# Side-chain changes in a minibinder against TRM112

The target was the multifunctional methyltransferase subunit TRM112 from Saccharomycetales.

Target sequence: MKFLTTNFLKCSVKACDTSNDNFPLQYDGSKCQLVQDESIEFNPEFLLNIVDRVDWPAVLTVAAELGNNALPPTKPSFPSSIQELTDDDMAILNDLHTLLLQTSIAEGEMKCRNCGHIYYIKNGIPNLLLPPHLV

Starting binder sequence: MEEFKKKLEKEKEKLKKKLEKEGDEELIENLDFISEIIKNDFLDTIYSYHEDEGDKEMEIEFKLSKNRTIKLILKNGKIEFILKENGEFKIYQ

All structures and changes in binding described here were computed, and none was measured.

## Helix 2 and the paired strand

Taken on its own, glutamate in place of Asp41, in the binder's helix 2, appeared neutral for predicted binding. Aspartate had touched target Met1 and hydrogen-bonded to target Thr5 and the Lys2 backbone. Glutamate kept the backbone bond and added a salt bridge to Lys2, but gave up the Met1 contact and the bond to Thr5. Gain and loss may have cancelled, and the starting design remained the reference.

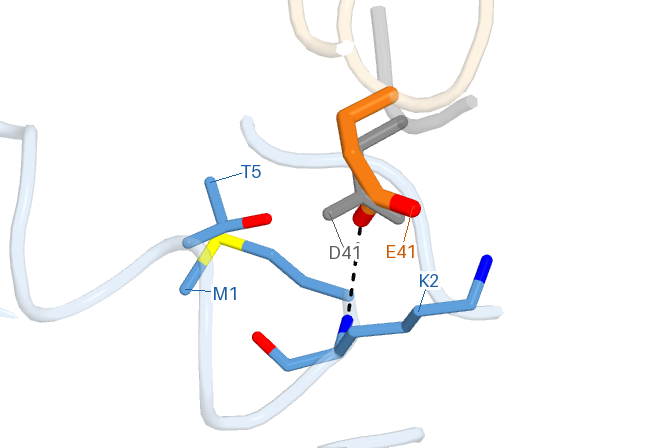
Glutamate (orange) in place of binder Asp41 (gray), with target Met1, Lys2 and Thr5 in blue. Each close-up shows one of several predicted models, with close polar atoms joined by dashes; only those that persist from model to model count as bonds in the text.

If histidine was introduced in place of Asp41, with tyrosine in place of Glu59 in strand 1, binding was predicted to weaken. Histidine lay against target Lys2 and Leu4 without the aspartate's hydrogen bonds, whereas tyrosine preserved the contacts with target Ser12 and Val135. Position 41 seemed the likelier cause, although binder Glu29 also lost its salt bridge to target Arg53.

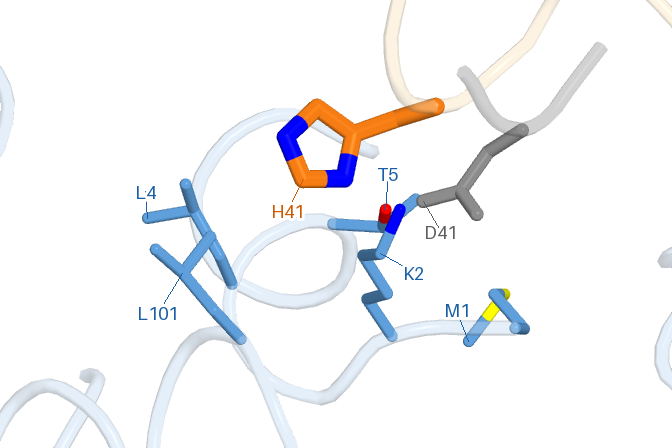
Histidine in place of binder Asp41, with target Met1, Lys2, Leu4 and Thr5.

On the next prediction, aspartate in place of Asn30 and lysine in place of Glu61 made binding stronger. In helix 2, Asp30 turned a hydrogen bond with target Arg53 into a salt bridge. In strand 1, Glu61 had paired with target Lys10 but sat near the like charge of target Asp17; lysine formed a salt bridge with Asp17 instead and kept the backbone bond to Lys10. Better charge matching at either site could explain the gain. This variant became the reference.

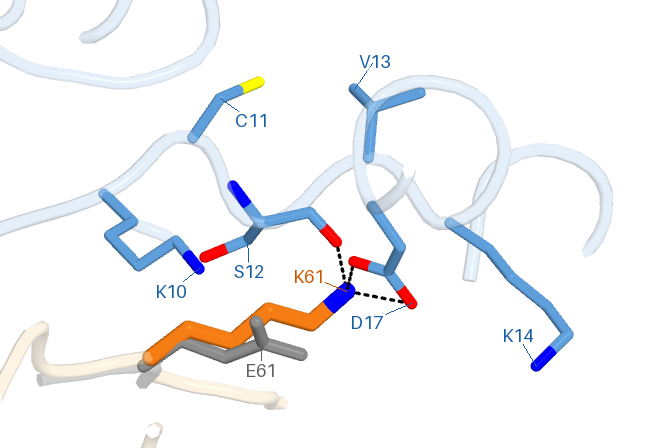
Lysine in place of binder Glu61, with target Lys10, Ser12 and Asp17.

Following the introduction of isoleucine in place of Phe42 and glutamine in place of Thr69, the modelled binder bound more weakly. From helix 2, the phenyl ring had spanned target Thr5, Leu9, Pro126 and Leu128, of which the smaller isoleucine reached only Thr5. In strand 2, glutamine lost the threonine's hydrogen bond to target Lys10. Either loss could have mattered, and neither change was kept.

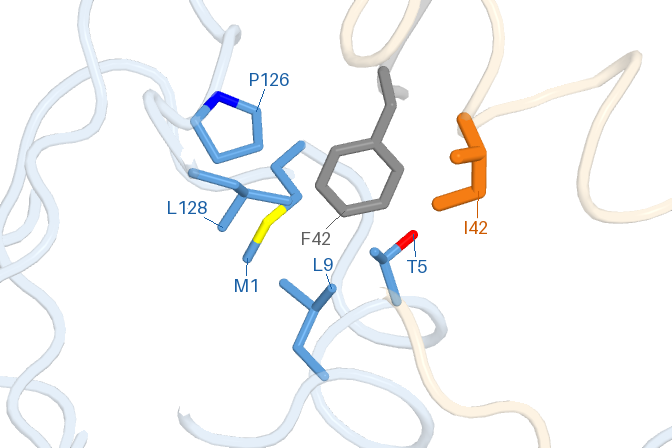
Isoleucine in place of binder Phe42, with target Thr5, Leu9, Pro126 and Leu128.

## Around target Phe8 and Lys10

Taken together, histidine in place of Asn40 and methionine in place of Lys63 appeared to disfavor predicted binding strongly. Position 40, in helix 2, only grazed target Lys2 with either side chain. In strand 1, methionine retained the backbone bond to target Phe8 and the contacts with target Lys10 and Phe23, but could not replace the lysine's salt bridge to target Asp55. The missing charge was a plausible cause, though this pair did not isolate it.

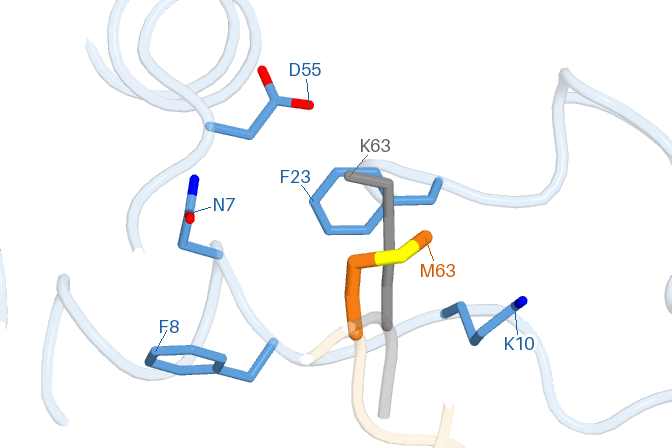
Methionine in place of binder Lys63, with target Phe8, Lys10, Phe23 and Asp55.

If tryptophan stood in place of Ile34 in helix 2, binding was expected to weaken. Isoleucine had rested against target Phe8, which the much larger indole scarcely reached, suggesting that shape mattered more here than hydrophobic bulk. A new contact between binder Met58 and target Leu128 evidently did not compensate.

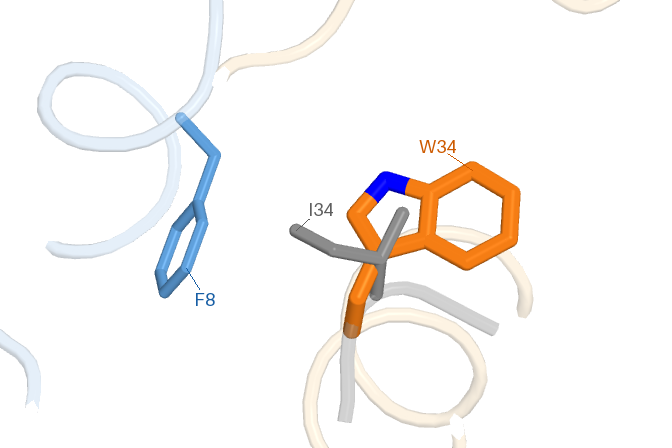
Tryptophan in place of binder Ile34, with target Phe8.

As computed, alanine in place of Lys63 made binding much weaker. The backbone bond to target Phe8 and the contacts with target Lys10 and Phe23 survived, but the salt bridge to target Asp55 again disappeared. Helix 2 also lost some contact with target Thr5 and Leu128. Together with the methionine variant, this suggested that position 63 needed a charged or hydrogen-bonding tip as well as length.

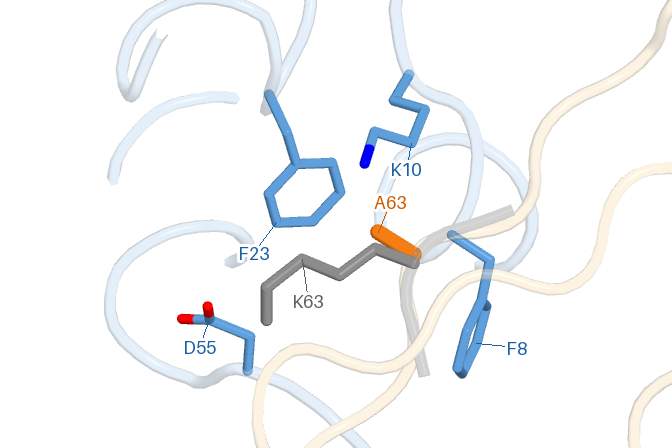
Alanine in place of binder Lys63, with target Phe8, Lys10, Phe23 and Asp55.

Following changes in strand 1 to histidine in place of Ile60 and arginine in place of Lys61, predicted binding was far weaker. Histidine still met target Leu128, but offered a polar ring to a nonpolar partner. Arginine kept the salt bridge to target Asp17 while losing the backbone pairing with target Lys10, and binder Glu59 lost its backbone bond to target Ser12. The pair may therefore have loosened the strand from the target.

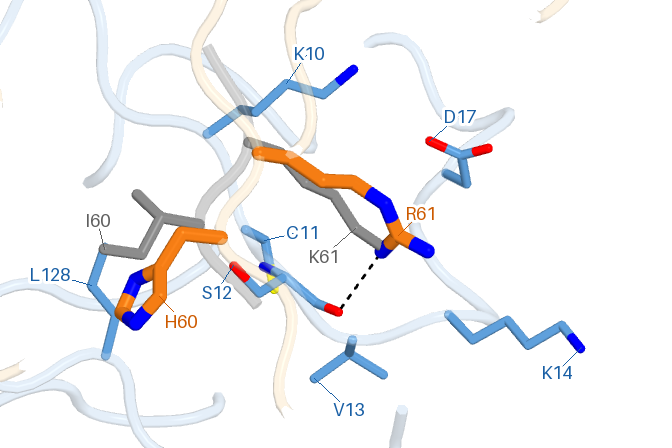
Arginine in place of binder Lys61 and histidine in place of Ile60, with target Lys10, Ser12, Asp17 and Leu128.

Taken as a pair, phenylalanine in place of Ile37 and histidine in place of Lys84 appeared highly unfavorable in the model. In helix 2, the ring extended the isoleucine's contact with target Thr5 to Leu4 and Phe8, but nearby binder Asp41 lost its hold on target Met1 and the Lys2 backbone. Binder Glu29 also exchanged its salt bridge to target Arg53 for a backbone hydrogen bond. Position 84, in strand 3, gave up only a marginal contact with target Asp17. The bulkier ring may have displaced the helix, and the reference stayed unchanged.

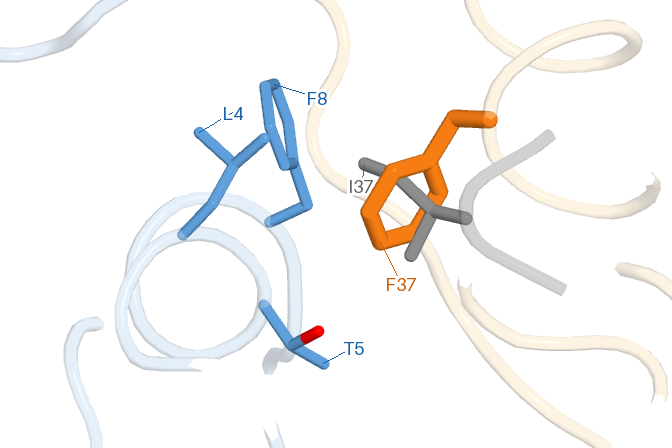
Phenylalanine in place of binder Ile37, with target Leu4, Thr5 and Phe8.

## The target's terminal segments

If threonine was introduced in place of Tyr49, with lysine in place of Glu57, binding was predicted to improve. In helix 2, threonine largely withdrew from target Leu129, where the tyrosine had rested. In the following loop, lysine settled against target Val135, which glutamate had only brushed. Binder Met58 gained contact with target Leu128, while binder Thr45 lost a hydrogen bond to the target Pro126 backbone. These contacts did not clearly explain the gain. Both changes entered the reference.

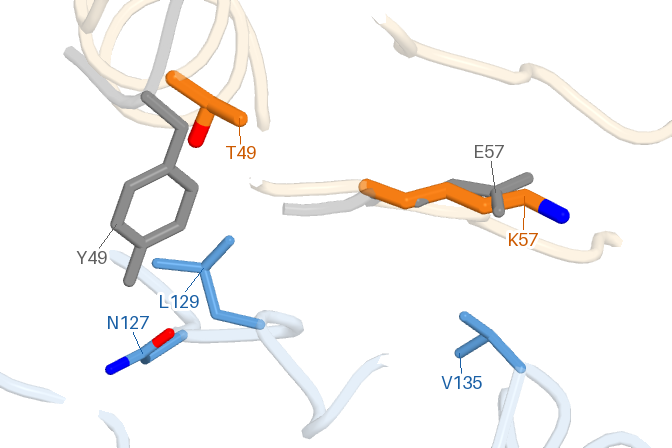
Lysine in place of binder Glu57 and threonine in place of Tyr49, with target Asn127, Leu129 and Val135.

Following the introduction of threonine in place of Asp41 and tryptophan in place of Phe42, the binder was predicted to bind much more weakly. Threonine made no stable contact, abandoning target Met1, Lys2 and Thr5. Tryptophan retained target Leu9 and Pro126 but lost Thr5 and Leu128. Together, the changes probably undermined the part of helix 2 that bridged the two ends of the target chain.

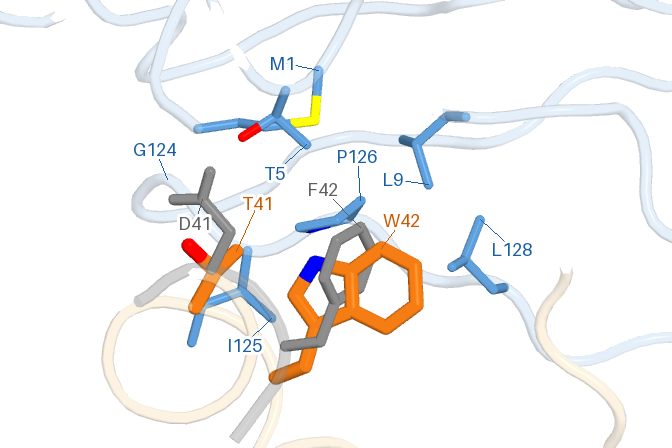
Tryptophan in place of binder Phe42 and threonine in place of Asp41, with target Met1, Thr5, Leu9, Pro126 and Leu128.

Taken together, leucine in place of Phe42 and leucine in place of Glu59 appeared to disfavor computed binding strongly. Like isoleucine before it, Leu42 reached only target Thr5. Leu59 kept the backbone bond to target Ser12 and added contact with Ser12 and target Val135. The recurring loss of target Leu9, Pro126 and Leu128 suggested that an aliphatic side chain could not cover the phenyl ring's site, although position 42 was not changed alone.

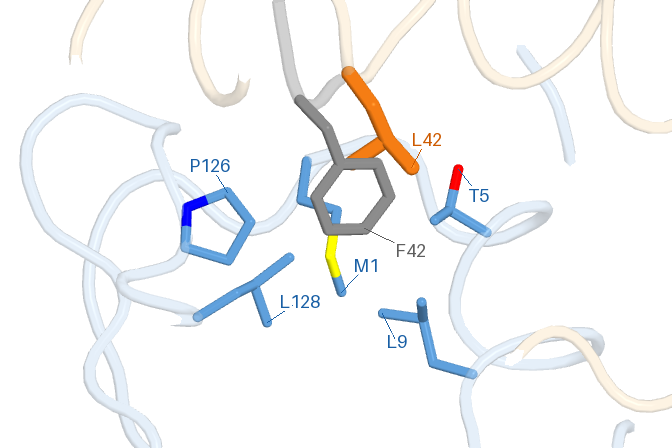
Leucine in place of binder Phe42, with target Thr5, Leu9, Pro126 and Leu128.

## Where helix 2 and strand 1 meet the target

If valine stood in place of Ile37 and threonine in place of Glu59, binding was expected to weaken. Valine, shorter by a carbon, kept the contact with target Thr5 but no longer reached target Phe8, and binder Phe62 also lost touch with that ring. Threonine preserved the backbone bond to target Ser12. Looser packing around Phe8 was thus the more likely explanation.

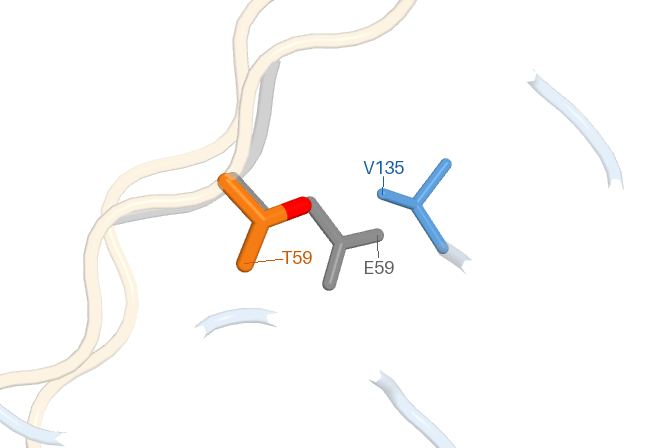
Threonine in place of binder Glu59, with target Val135.

On the next prediction, arginine in place of Glu29 and valine in place of Phe62 made binding much weaker. The variant could not be placed reliably on the target, so its contacts were unknown. In the reference, Glu29 of helix 2 formed a salt bridge with target Arg53, and Phe62 of strand 1 lay against target Phe8. Charge repulsion, lost aromatic packing or both may have been responsible.

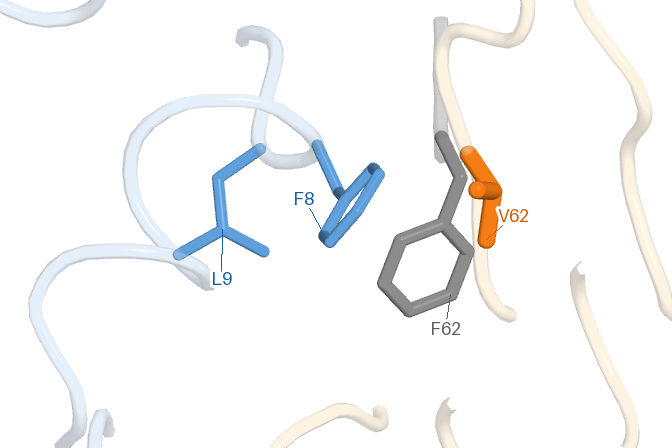
Valine in place of binder Phe62, with target Phe8 and Leu9.

Following a single change, alanine in place of Ile37, the modelled binder bound far more weakly. Again, no dependable bound arrangement emerged. Isoleucine had contacted target Thr5 and Phe8, and a methyl group presumably left that space unfilled. With the valine and phenylalanine variants, this pointed to a narrow tolerance for size.

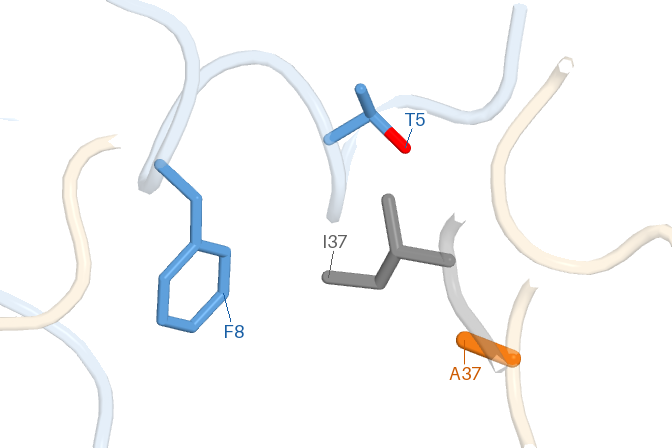
Alanine in place of binder Ile37, overlaid on the reference pose, with target Thr5 and Phe8.

Taken on its own, arginine in place of Lys63 appeared to favor predicted binding. It preserved the backbone pairing with target Phe8 and the contacts with target Lys10 and Phe23. It also lay against Phe8 and added hydrogen bonds to target Asn7 and to the backbones of target Asn7 and Arg53. Target Asp55 remained in contact, though no longer through a salt bridge. The guanidinium group's wider hydrogen bonding probably outweighed that loss, and this variant became the reference.

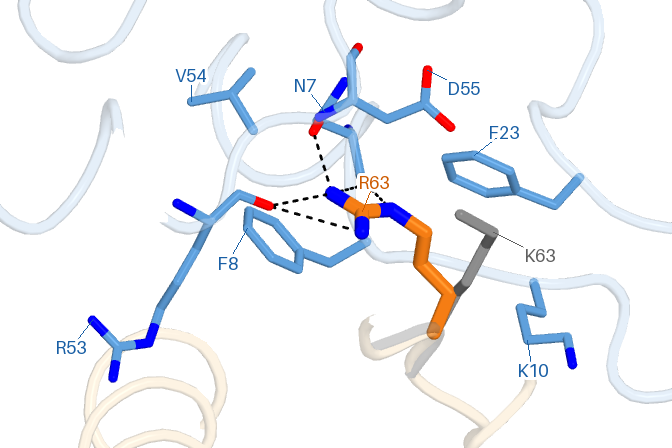
Arginine in place of binder Lys63, with target Asn7, Phe8, Lys10, Phe23, Arg53 and Asp55.

If leucine was introduced in place of Ile37, with alanine in place of Lys61, binding was predicted to weaken sharply. Leucine kept target Phe8 but exchanged target Thr5 for Leu4, and binder Ile34 lost its contact with Phe8. Alanine maintained the backbone pairing with target Lys10 but removed the salt bridge to target Asp17. Binder Lys71 took up that pairing with Asp17, apparently without offsetting the combined losses.

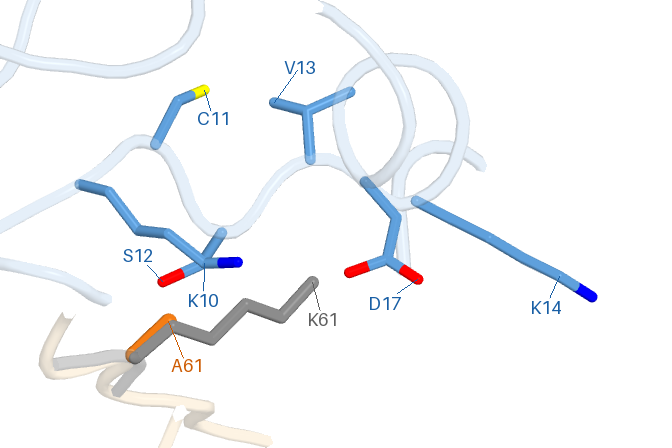
Alanine in place of binder Lys61, with target Lys10, Ser12 and Asp17.

As computed, tyrosine in place of Phe42 and glutamate in place of Thr49 made binding much weaker. The complex was too uncertain for contacts to be assigned. Tyrosine would have brought a hydroxyl into the largely nonpolar site formed by target Leu9, Pro126 and Leu128, and glutamate a charge near target Leu129, which threonine had only skimmed. Either might have been costly, and neither was retained.

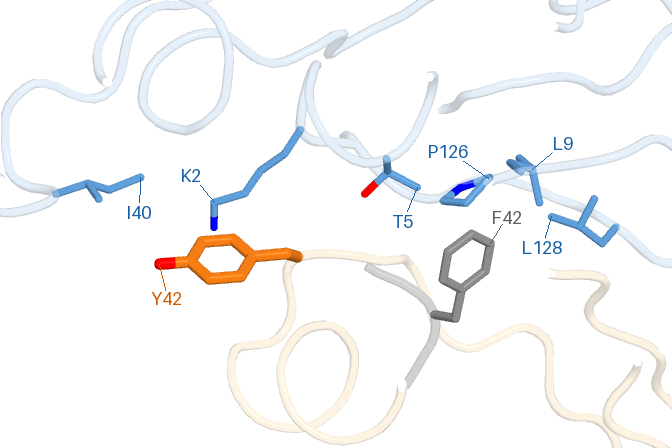
Tyrosine in place of binder Phe42, overlaid on the reference pose, with target Thr5, Leu9, Pro126 and Leu128.

## The interface as a whole

The best design carried aspartate in place of Asn30, threonine in place of Tyr49, lysine in place of both Glu57 and Glu61, and arginine in place of Lys63. It was predicted to bind far better than the starting design, and its interface was modelled with confidence.

Final binder sequence: MEEFKKKLEKEKEKLKKKLEKEGDEELIEDLDFISEIIKNDFLDTIYSTHEDEGDKKMEIKFRLSKNRTIKLILKNGKIEFILKENGEFKIYQ

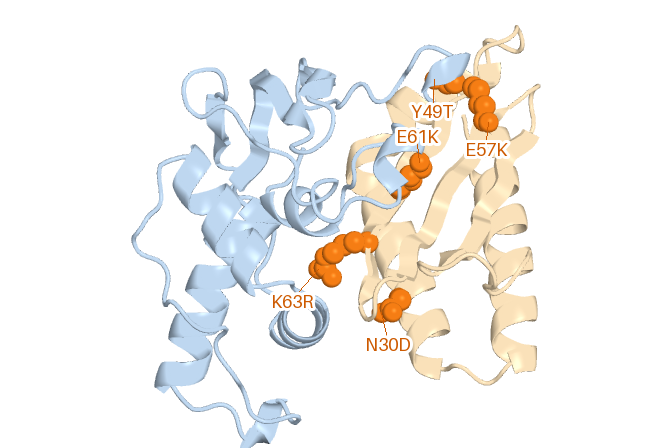
The final complex, with the target in pale blue, the binder in pale orange and the side chains that differ from the start as orange spheres.

The predictions favored a closely fitted hydrophobic center, with binder Phe33, Ile34, Ile37 and Phe62 around target Phe8, and binder Phe42 spanning target Thr5, Leu9, Pro126 and Leu128. Every variant that replaced Ile37 or Phe42 fared worse, although among those only alanine at position 37 was tested alone.

Around that center, they favored acidic side chains at binder positions 29 and 30, facing target Arg53, and aspartate or glutamate at position 41, beside the target's N-terminus. Strand 1 did best with its backbone bonded to target Phe8, Lys10 and Ser12, a lysine at position 61 facing target Asp17, and a long, basic hydrogen-bond donor at position 63, preferably arginine. Binder Thr49 and Lys57 were favored as a pair, for no clear structural reason.

The predictions argued against shrinking or enlarging the central hydrophobic side chains, adding polar groups beside the target's leucines, removing the charge at binder positions 41, 61 or 63, and disturbing the backbone pairing of strand 1.